# Reading swaps in an antibody against SpoIIAA-like

The target is the SpoIIAA-like protein of Geothermobacter hydrogeniphilus.

Target sequence: MDLWFDEKNNIAYIVLTGTLNKDIVLEALESTINCDKYKNGMCRLWDLRNADFSELKSEDIMSIATKSCKLSSTVSEVNVAIVVKDDLDYGLSRMFQSYTNRTSQNMVFRTIEEAEQWLMEVG

Starting antibody Fv, numbered sequentially along each chain: VH: EVQLVESGGGLVQPGGSLRLSCAASGFTFSYSQMHWVRQAPGKGLEWVASIFVIFGDTYYADSVKGRFTISADTSKNTAYLQMNSLRAEDTAVYYCARANDGDRVDYGGMAYWGQGTLVTVSS VL: DIQMTQSPSSLSASVGDRVTITCRASQSIFHNLAWYQQKPGKAPKLLIYSAIFLLSGVPSRFSGSRSGTDFTLTISSLQPEDFATYYCQQYADIPYTFGQGTKVEIK

Backbone model:
Amino acid sequence: MDLWFDEKNNIAYIVLTGTLNKDIVLEALESTINCDKYKNGMCRLWDLRNADFSELKSEDIMSIATKSCKLSSTVSEVNVAIVVKDDLDYGLSRMFQSYTNRTSQNMVFRTIEEAEQWLMEVG
Amino acid sequence: EVQLVESGGGLVQPGGSLRLSCAASGFTFSYSQMHWVRQAPGKGLEWVASIFVIFGDTYYADSVKGRFTISADTSKNTAYLQMNSLRAEDTAVYYCARANDGDRVDYGGMAYWGQGTLVTVSS
Amino acid sequence: DIQMTQSPSSLSASVGDRVTITCRASQSIFHNLAWYQQKPGKAPKLLIYSAIFLLSGVPSRFSGSRSGTDFTLTISSLQPEDFATYYCQQYADIPYTFGQGTKVEIK
Repeated sequence: MDLWFDEKNNIAYIVLTGTLNKDIVLEALESTINCDKYKNGMCRLWDLRNADFSELKSEDIMSIATKSCKLSSTVSEVNVAIVVKDDLDYGLSRMFQSYTNRTSQNMVFRTIEEAEQWLMEVG
Repeated sequence: EVQLVESGGGLVQPGGSLRLSCAASGFTFSYSQMHWVRQAPGKGLEWVASIFVIFGDTYYADSVKGRFTISADTSKNTAYLQMNSLRAEDTAVYYCARANDGDRVDYGGMAYWGQGTLVTVSS
Repeated sequence: DIQMTQSPSSLSASVGDRVTITCRASQSIFHNLAWYQQKPGKAPKLLIYSAIFLLSGVPSRFSGSRSGTDFTLTISSLQPEDFATYYCQQYADIPYTFGQGTKVEIK
């Protein structure tokens, strides 16, 4: 996991590579929100273009969504961009988005540039 | 180009059954979320059912639970709505719909709609 | 379930008028709201997603905004092709729900 912060634009960047499972995703989220540079309400950009979702199942997506809602602070509305390359990863990210929309604003993109533009427009 | 074509509508007596089909093309059907939305004559739009095609997870409006079944056949790129125990209040134009599919993606926005198929339930 | 209260139910306007349509959600939905245009005998057409973003090919006279649970569709200068019924729709939680619609008629 690579994690860095653009404090000027209020964005945390999370990069995951390789084969994902639910524990890897949740550990990355927990590490991000517990980092001392992470400010409450900071937008998140997940760069998953080099990640492989093929081992994830429906129950994993639901478990990630449920636990992400619990791990995310209830004190601030947050905008989350998810960037993926493959159509499978895209479809699974859509499913995740559907389960989390009541607790955060999630959007899925094919490019970092579109994701950054969206975060600037909604932030 | 994305196309959705509904078929299977018609006149049916109360208590009868119909199966609607939504033939899809121009996108990766297996990774899509498909919806059925209905509109009674002179009335507004009502969400009926959704399916995440990849895992077959289904969701229904309370008004149709236990009577309607959404399904998908990836070998035919077709979604179905099996409607049983039909009632007069099920009379509507039935649309199939799909979320936006581009560089900026929004799973909630139904960007692609079929032309609709009319179902009339009367004695 | 999330209720969407749309107003007005109808309005009359002239070409060139500024038109404003509102939706209120019964609970927080963040930006998980879409606006649709529907003409008689046609399927709905998506105009705005994520409350504020125009779908590609939608004219720039359409705009969306959010203030808490209140959402607004604005047409800055009404054109002849804009006479239609408009719906908001939340997609924050199942069941997805629509507002009852606003019919925009020529004066």

Every structure and binding outcome here is a prediction from a modeled interface, not a measurement.

## Light-chain p.Pro95Leu

What is the verdict on light-chain p.Pro95Leu? Beneficial, by prediction, so this mutant becomes the working design.

Neither side chain at this CDR-L3 position holds a steady target contact. Elsewhere, heavy-chain Asp106 gains a salt bridge to target Arg94 and contact with Tyr90 and Val108, while light-chain Tyr96 loses its hydrogen bond to target Ser98. Removing proline's backbone constraint may let the loops settle differently.

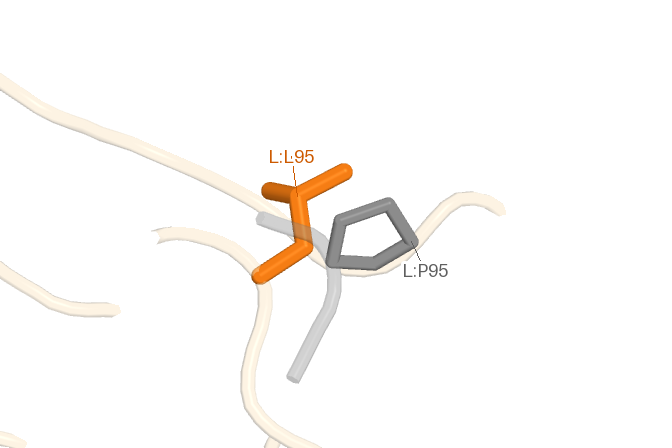
Light-chain p.Pro95Leu has no target residue close enough to draw; close-ups show old side chains gray, new ones orange and target residues blue. Throughout, dashed lines are the polar contacts of just the one model drawn; only those that persist from model to model count as bonds in the text.

## Heavy-chain p.Gly56Ser

What does heavy-chain p.Gly56Ser do to binding? Nothing notable; predicted binding holds steady, and glycine stays.

Neither residue engages the target from this CDR-H2 position. A few contacts lapse elsewhere, including those between heavy-chain Asp106 and target Tyr90, at no apparent cost.

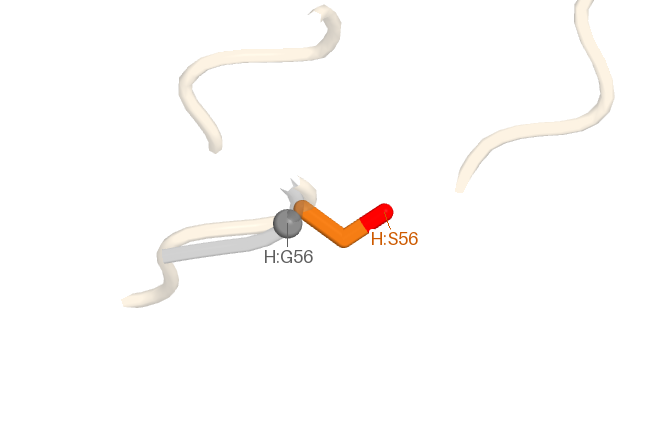
Heavy-chain p.Gly56Ser, with no target residue near enough to show.

## Heavy-chain p.Phe52Pro with light-chain p.Tyr49Leu and p.Ile94Pro

Were the binder to carry these swaps, how would it fare? Likely far worse than the working design.

The mutant cannot be placed reliably on the target. Before, heavy-chain Phe52 in CDR-H2 rests against target Met95, Ser98 and Tyr99, light-chain framework Tyr49 against Met107, and light-chain Ile94 in CDR-L3 against Tyr99. Losing aromatic surface or forcing prolines into loops could each be responsible.

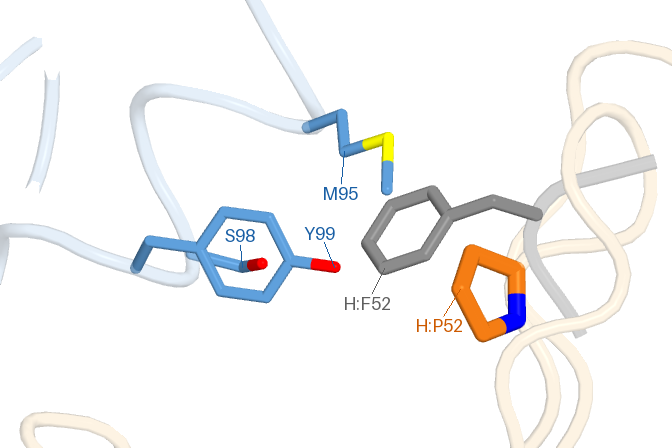
Heavy-chain p.Phe52Pro beside target Met95, Ser98 and Tyr99.

## Heavy-chain p.Asp57Tyr with light-chain p.Phe30His and p.Ala92Arg

And the verdict on this combination? Strongly detrimental in the prediction, which finds no trustworthy binding arrangement.

In the working design, heavy-chain Asp57 (CDR-H2) hydrogen-bonds to target Ser58 and Tyr99. Light-chain Phe30 (CDR-L1) covers target Glu77 and Thr103 through Gln105, and light-chain Ala92 (CDR-L3) meets Asn101. Bulky tyrosine and arginine may crowd their sites, and histidine is more polar than phenylalanine, but the effects cannot be separated.

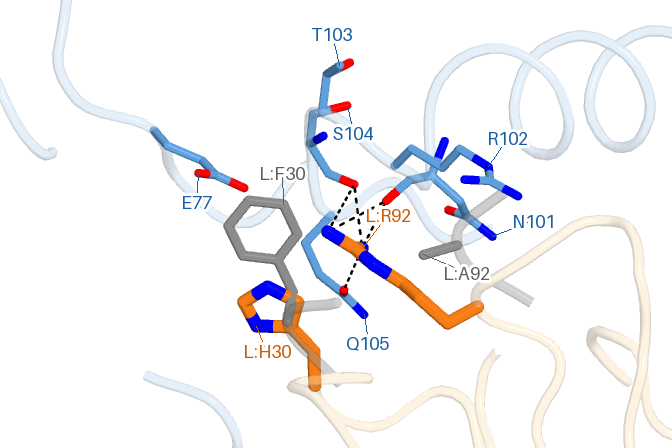
Light-chain p.Ala92Arg and p.Phe30His near target Glu77 and Asn101 through Gln105.

## Light-chain p.Phe30Trp and p.Phe53Val

What do these swaps do to binding? They are predicted to weaken it, so neither is kept.

Light-chain Trp30 retains most of phenylalanine's partners and hydrogen-bonds to target Asn79, although light-chain Arg66 loses its salt bridge to target Glu77. In CDR-L2, Phe53 lies against target Trp118, Glu121 and Val122, which the shorter valine only grazes. That lost coverage is a plausible cause, though untested alone.

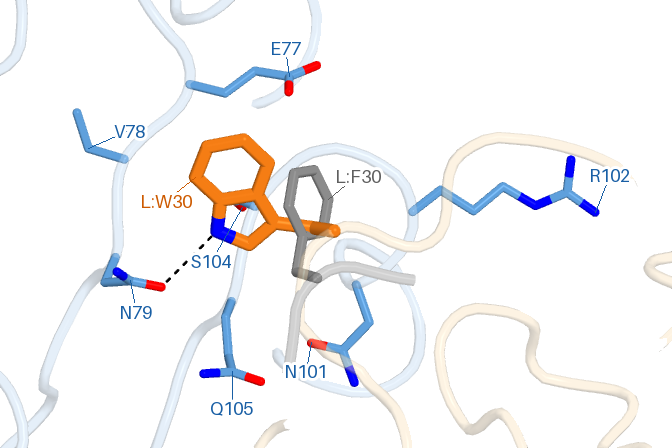
Light-chain p.Phe30Trp among target Glu77, Val78, Asn79, Ser104 and Gln105.

## Heavy-chain p.Tyr31Glu and p.Phe55Ile with light-chain p.Tyr49Ser

How would a binder carrying these swaps compare with the working design? Likely far worse, with no dependable model of the complex.

Each removes a contacting ring. Heavy-chain Tyr31 (CDR-H1) meets target Asp87 and Leu88, heavy-chain Phe55 (CDR-H2) meets Lys57, Ser58, Leu92 and Met95, and light-chain Tyr49 meets Met107. The new glutamate might also repel target Asp87.

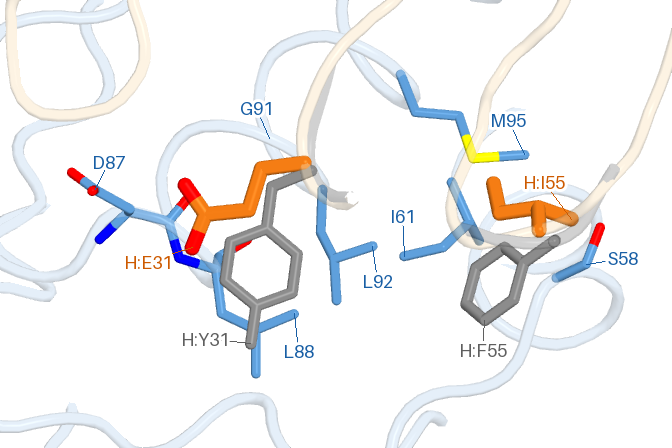
Heavy-chain p.Phe55Ile and p.Tyr31Glu, overlaid on the earlier design's pose, near target Ser58, Asp87, Leu88, Leu92 and Met95.

## Heavy-chain p.Phe55Thr

What is the verdict on heavy-chain p.Phe55Thr? The model finds it strongly detrimental.

Threonine still reaches target Ser58 and Met95 but gives up Lys57 and Leu92. Nearby, heavy-chain Asp57 loses its hydrogen bond to target Tyr99. Because this swap comes alone, it suggests that the partly hydrophobic patch needs a broad nonpolar side chain.

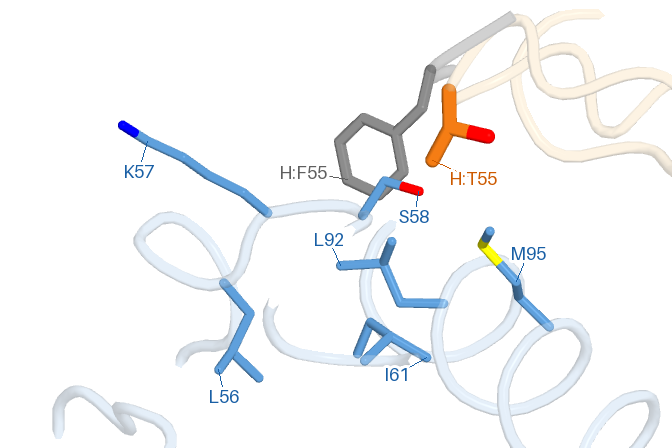
Heavy-chain p.Phe55Thr facing target Lys57, Ser58, Leu92 and Met95.

## Light-chain p.Tyr91Glu

What does light-chain p.Tyr91Glu do to binding? It strengthens predicted binding and joins the working design.

Both residues at this CDR-L3 position merely brush target Asn101, so direct contact does not explain the gain. CDR-H3 rearranges instead: heavy-chain Asp106 releases target Tyr90 and Arg94, heavy-chain Asn100 gains a backbone hydrogen bond with Arg94, and heavy-chain Tyr107 settles against Tyr90 and Val108.

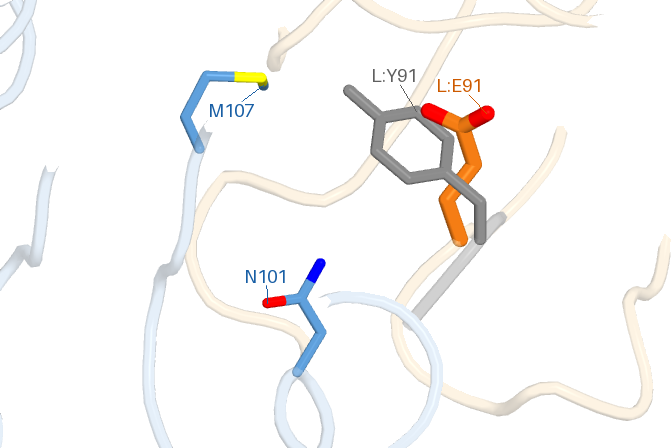
Light-chain p.Tyr91Glu near target Asn101 and Met107.

## Heavy-chain p.Asn100Gly with light-chain p.Phe53Met

Were the binder to carry this pair, how would it fare? Likely better than the working design, which adopts both.

Heavy-chain Gly100 in CDR-H3 loses asparagine's backbone hydrogen bonds with target Tyr90 and Arg94. Light-chain Met53 keeps target Trp118 and Glu121 but drops Val122, and heavy-chain Asp101 approaches the like-charged target Asp87. These contacts do not account for the improvement; glycine's flexibility might help.

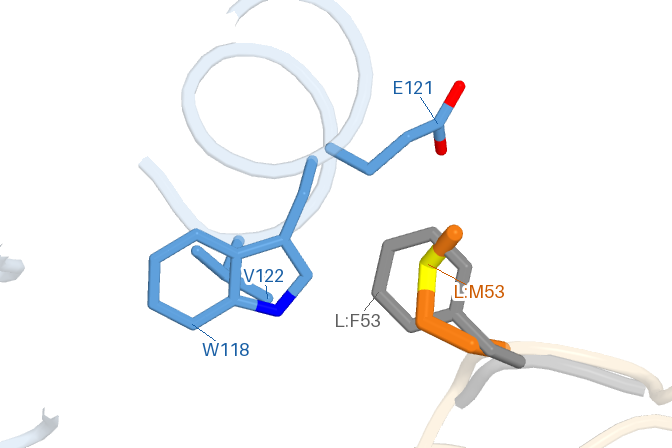
Light-chain p.Phe53Met beside target Trp118, Glu121 and Val122.

## Heavy-chain p.Phe52Tyr and p.Gly102Met

What verdict do these swaps earn? A strongly detrimental one, according to the prediction.

Heavy-chain Tyr52 keeps target Met95 and hydrogen-bonds to Ser98, but leaves Tyr99. In CDR-H3, Met102 reaches target Asp87, whereas glycine only skims Tyr90 and Arg110. Heavy-chain Asp101 and Tyr107 both lose hydrogen bonds with target Arg110. The added bulk may displace the loop, though either swap could be at fault.

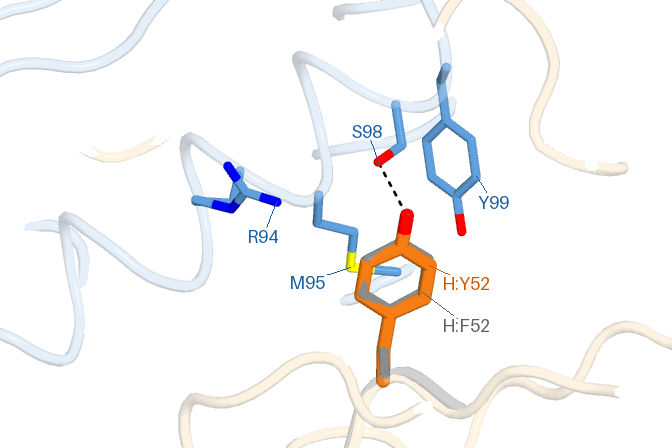
Heavy-chain p.Phe52Tyr near target Arg94, Met95, Ser98 and Tyr99.

## Heavy-chain p.Gln33Glu and p.Val105Ala with light-chain p.Met53Phe

What does this set do to binding? It is predicted to strengthen it, and all three swaps carry forward.

Heavy-chain Gln33 in CDR-H1 scarcely meets target Ser98, whereas glutamate forms a salt bridge with Arg94. Heavy-chain position 105 in CDR-H3 goes from no steady contact to grazing target Glu114. The restored light-chain Phe53 meets target Trp118 and Glu121, as methionine does. The charge pair is an appealing explanation, but no mutant isolates it.

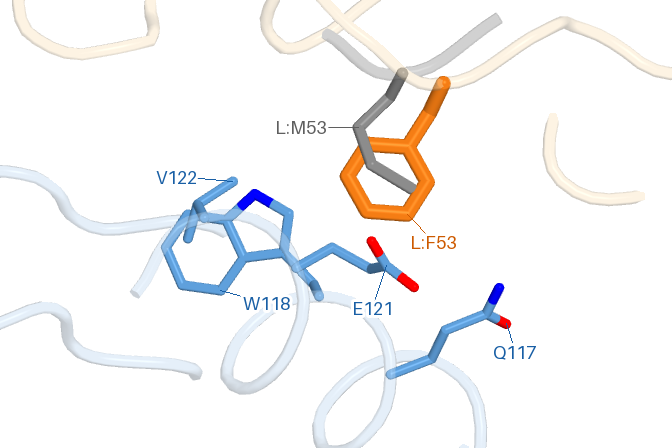
Light-chain p.Met53Phe beside target Gln117, Trp118, Glu121 and Val122.

## Light-chain p.Leu95Pro

How would the binder fare with light-chain p.Leu95Pro? Likely worse than the working design, so leucine stays.

Again neither residue steadily contacts the target, and the contacts gained elsewhere do not explain the decline. Leucine is preferred in both backgrounds, perhaps through its effect on the shape of CDR-L3.

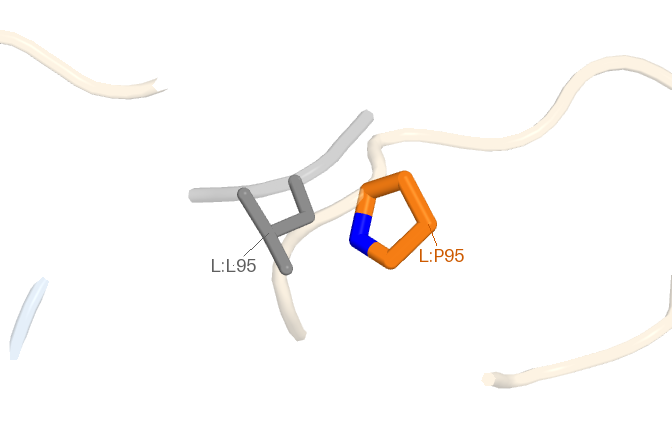
Light-chain p.Leu95Pro, with no target residue within drawing range.

## Heavy-chain p.Tyr31Ile and p.Tyr59Lys

And the verdict on these swaps? Computed to be strongly detrimental.

Heavy-chain Ile31 retains target Asp87 and Leu88. In CDR-H2, Lys59 still leans on target Tyr99, but hydrogen-bonds to Ser98 where tyrosine bonds to Tyr99. Heavy-chain Thr28 also slips from target Asp87, and heavy-chain Asp57 loses its bond to Ser58. Flat rings may fit these helical surfaces better, though the blame cannot be divided.

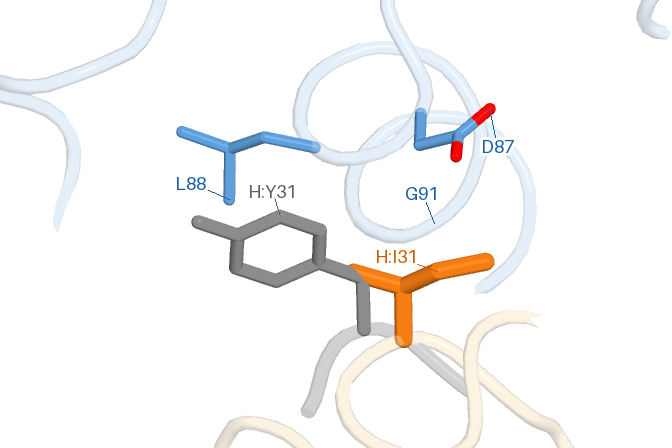
Heavy-chain p.Tyr31Ile next to target Asp87, Leu88 and Gly91.

## Heavy-chain p.Phe55Gln and p.Asp101Glu with light-chain p.Phe30Leu

What do these swaps do to binding? They greatly weaken it in the prediction, leaving the mutant's placement uncertain.

Polar glutamine replaces the heavy-chain ring over target Leu92 and Met95, echoing the threonine result. Glutamate lengthens heavy-chain Asp101, which contacts target Tyr90 and Arg110 close to acidic Asp87. Leucine removes the light-chain ring over target Glu77 and Thr103 through Gln105. Any could contribute.

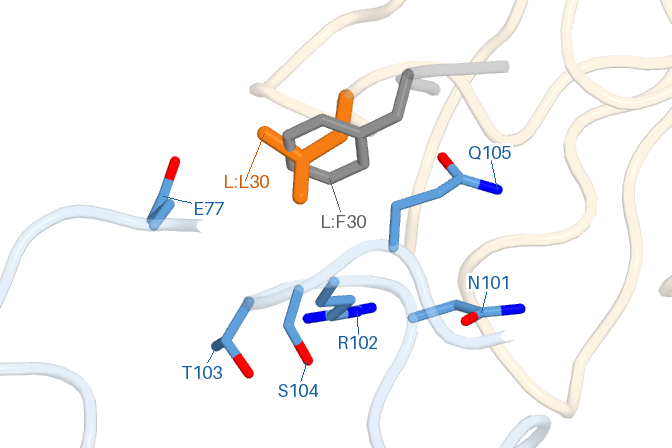
Light-chain p.Phe30Leu near target Glu77 and Asn101 through Gln105.

## Heavy-chain p.Tyr107Arg

Were the binder to carry heavy-chain p.Tyr107Arg, how would it fare? Likely worse than the working design, which keeps tyrosine.

This CDR-H3 tyrosine nestles among target Tyr90, Met107, Phe109 and Glu114, hydrogen-bonding to Glu114 and the Arg110 backbone. Arginine keeps Met107 and Phe109 and forms a salt bridge with Glu114, but loses Tyr90 and Arg110. The charge pair apparently cannot replace the ring and hydroxyl.

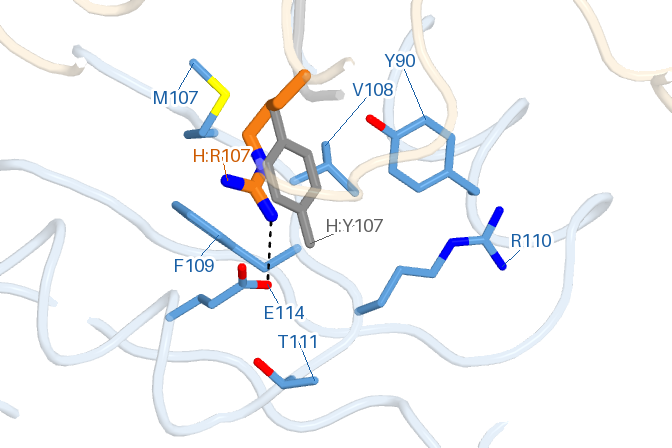
Heavy-chain p.Tyr107Arg among target Tyr90, Met107, Phe109, Arg110 and Glu114.

## Heavy-chain p.Gly102Ala with light-chain p.His31Tyr and p.Ser50Thr

What is the verdict on this group? Predicted to be strongly detrimental, with no credible bound arrangement.

Beforehand, heavy-chain Gly102 skims target Tyr90 and Arg110. Light-chain His31 (CDR-L1) has a backbone hydrogen bond with target Gln105 and contacts Val122, while light-chain Ser50 (CDR-L2) hydrogen-bonds to Trp118. Every swap adds bulk, so crowding is plausible, but its source is unresolved.

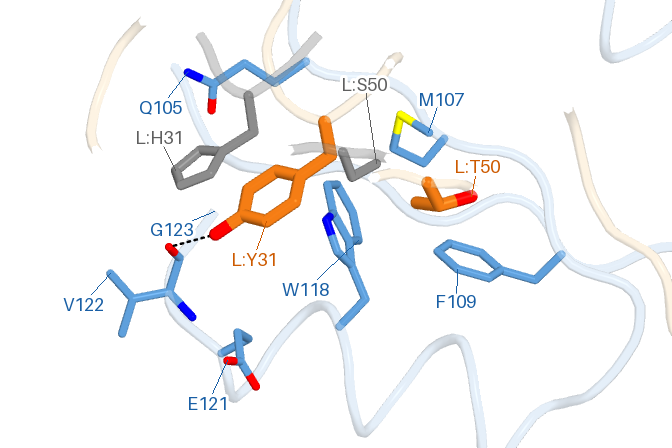
Light-chain p.His31Tyr and p.Ser50Thr near target Gln105, Met107, Trp118 and Val122.

## What the target wants

The best design carries heavy-chain p.Gln33Glu, p.Asn100Gly and p.Val105Ala with light-chain p.Tyr91Glu and p.Pro95Leu. It has a confidently modeled interface and is predicted to bind far better than the start.

Its sequence: VH: EVQLVESGGGLVQPGGSLRLSCAASGFTFSYSEMHWVRQAPGKGLEWVASIFVIFGDTYYADSVKGRFTISADTSKNTAYLQMNSLRAEDTAVYYCARAGDGDRADYGGMAYWGQGTLVTVSS VL: DIQMTQSPSSLSASVGDRVTITCRASQSIFHNLAWYQQKPGKAPKLLIYSAIFLLSGVPSRFSGSRSGTDFTLTISSLQPEDFATYYCQQEADILYTFGQGTKVEIK

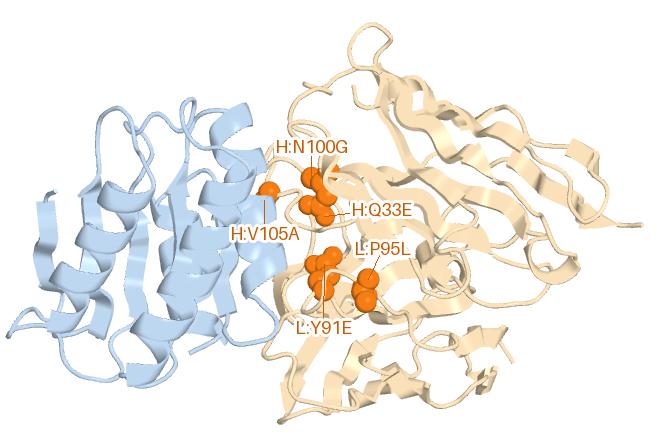
The whole final complex, with the target pale blue, the binder pale orange and side chains that differ from the start as orange spheres.

The predictions favor aromatic side chains at the main contacts. Single swaps support heavy-chain Phe55 over target Leu92 and Met95, and heavy-chain Tyr107 among Tyr90, Met107 and Phe109. Combined swaps less directly support heavy-chain Tyr31, Phe52 and Tyr59, and light-chain Phe30 and Tyr49. Light-chain position 53 appears to suit phenylalanine or methionine against target Trp118.

Around these rings, the favored design pairs heavy-chain Glu33 with target Arg94 and light-chain Asp93 with Arg102, and hydrogen-bonds heavy-chain Asp57 to target Ser58 and Tyr99. The predictions also prefer light-chain Glu91 and Leu95, which seem to act indirectly.

They disfavor small or polar residues at heavy-chain 55, arginine at heavy-chain 107, proline at light-chain 95 and, tentatively, enlarging heavy-chain Gly102. A new hydrogen bond or salt bridge is not expected to pay for itself when it costs a well-seated ring.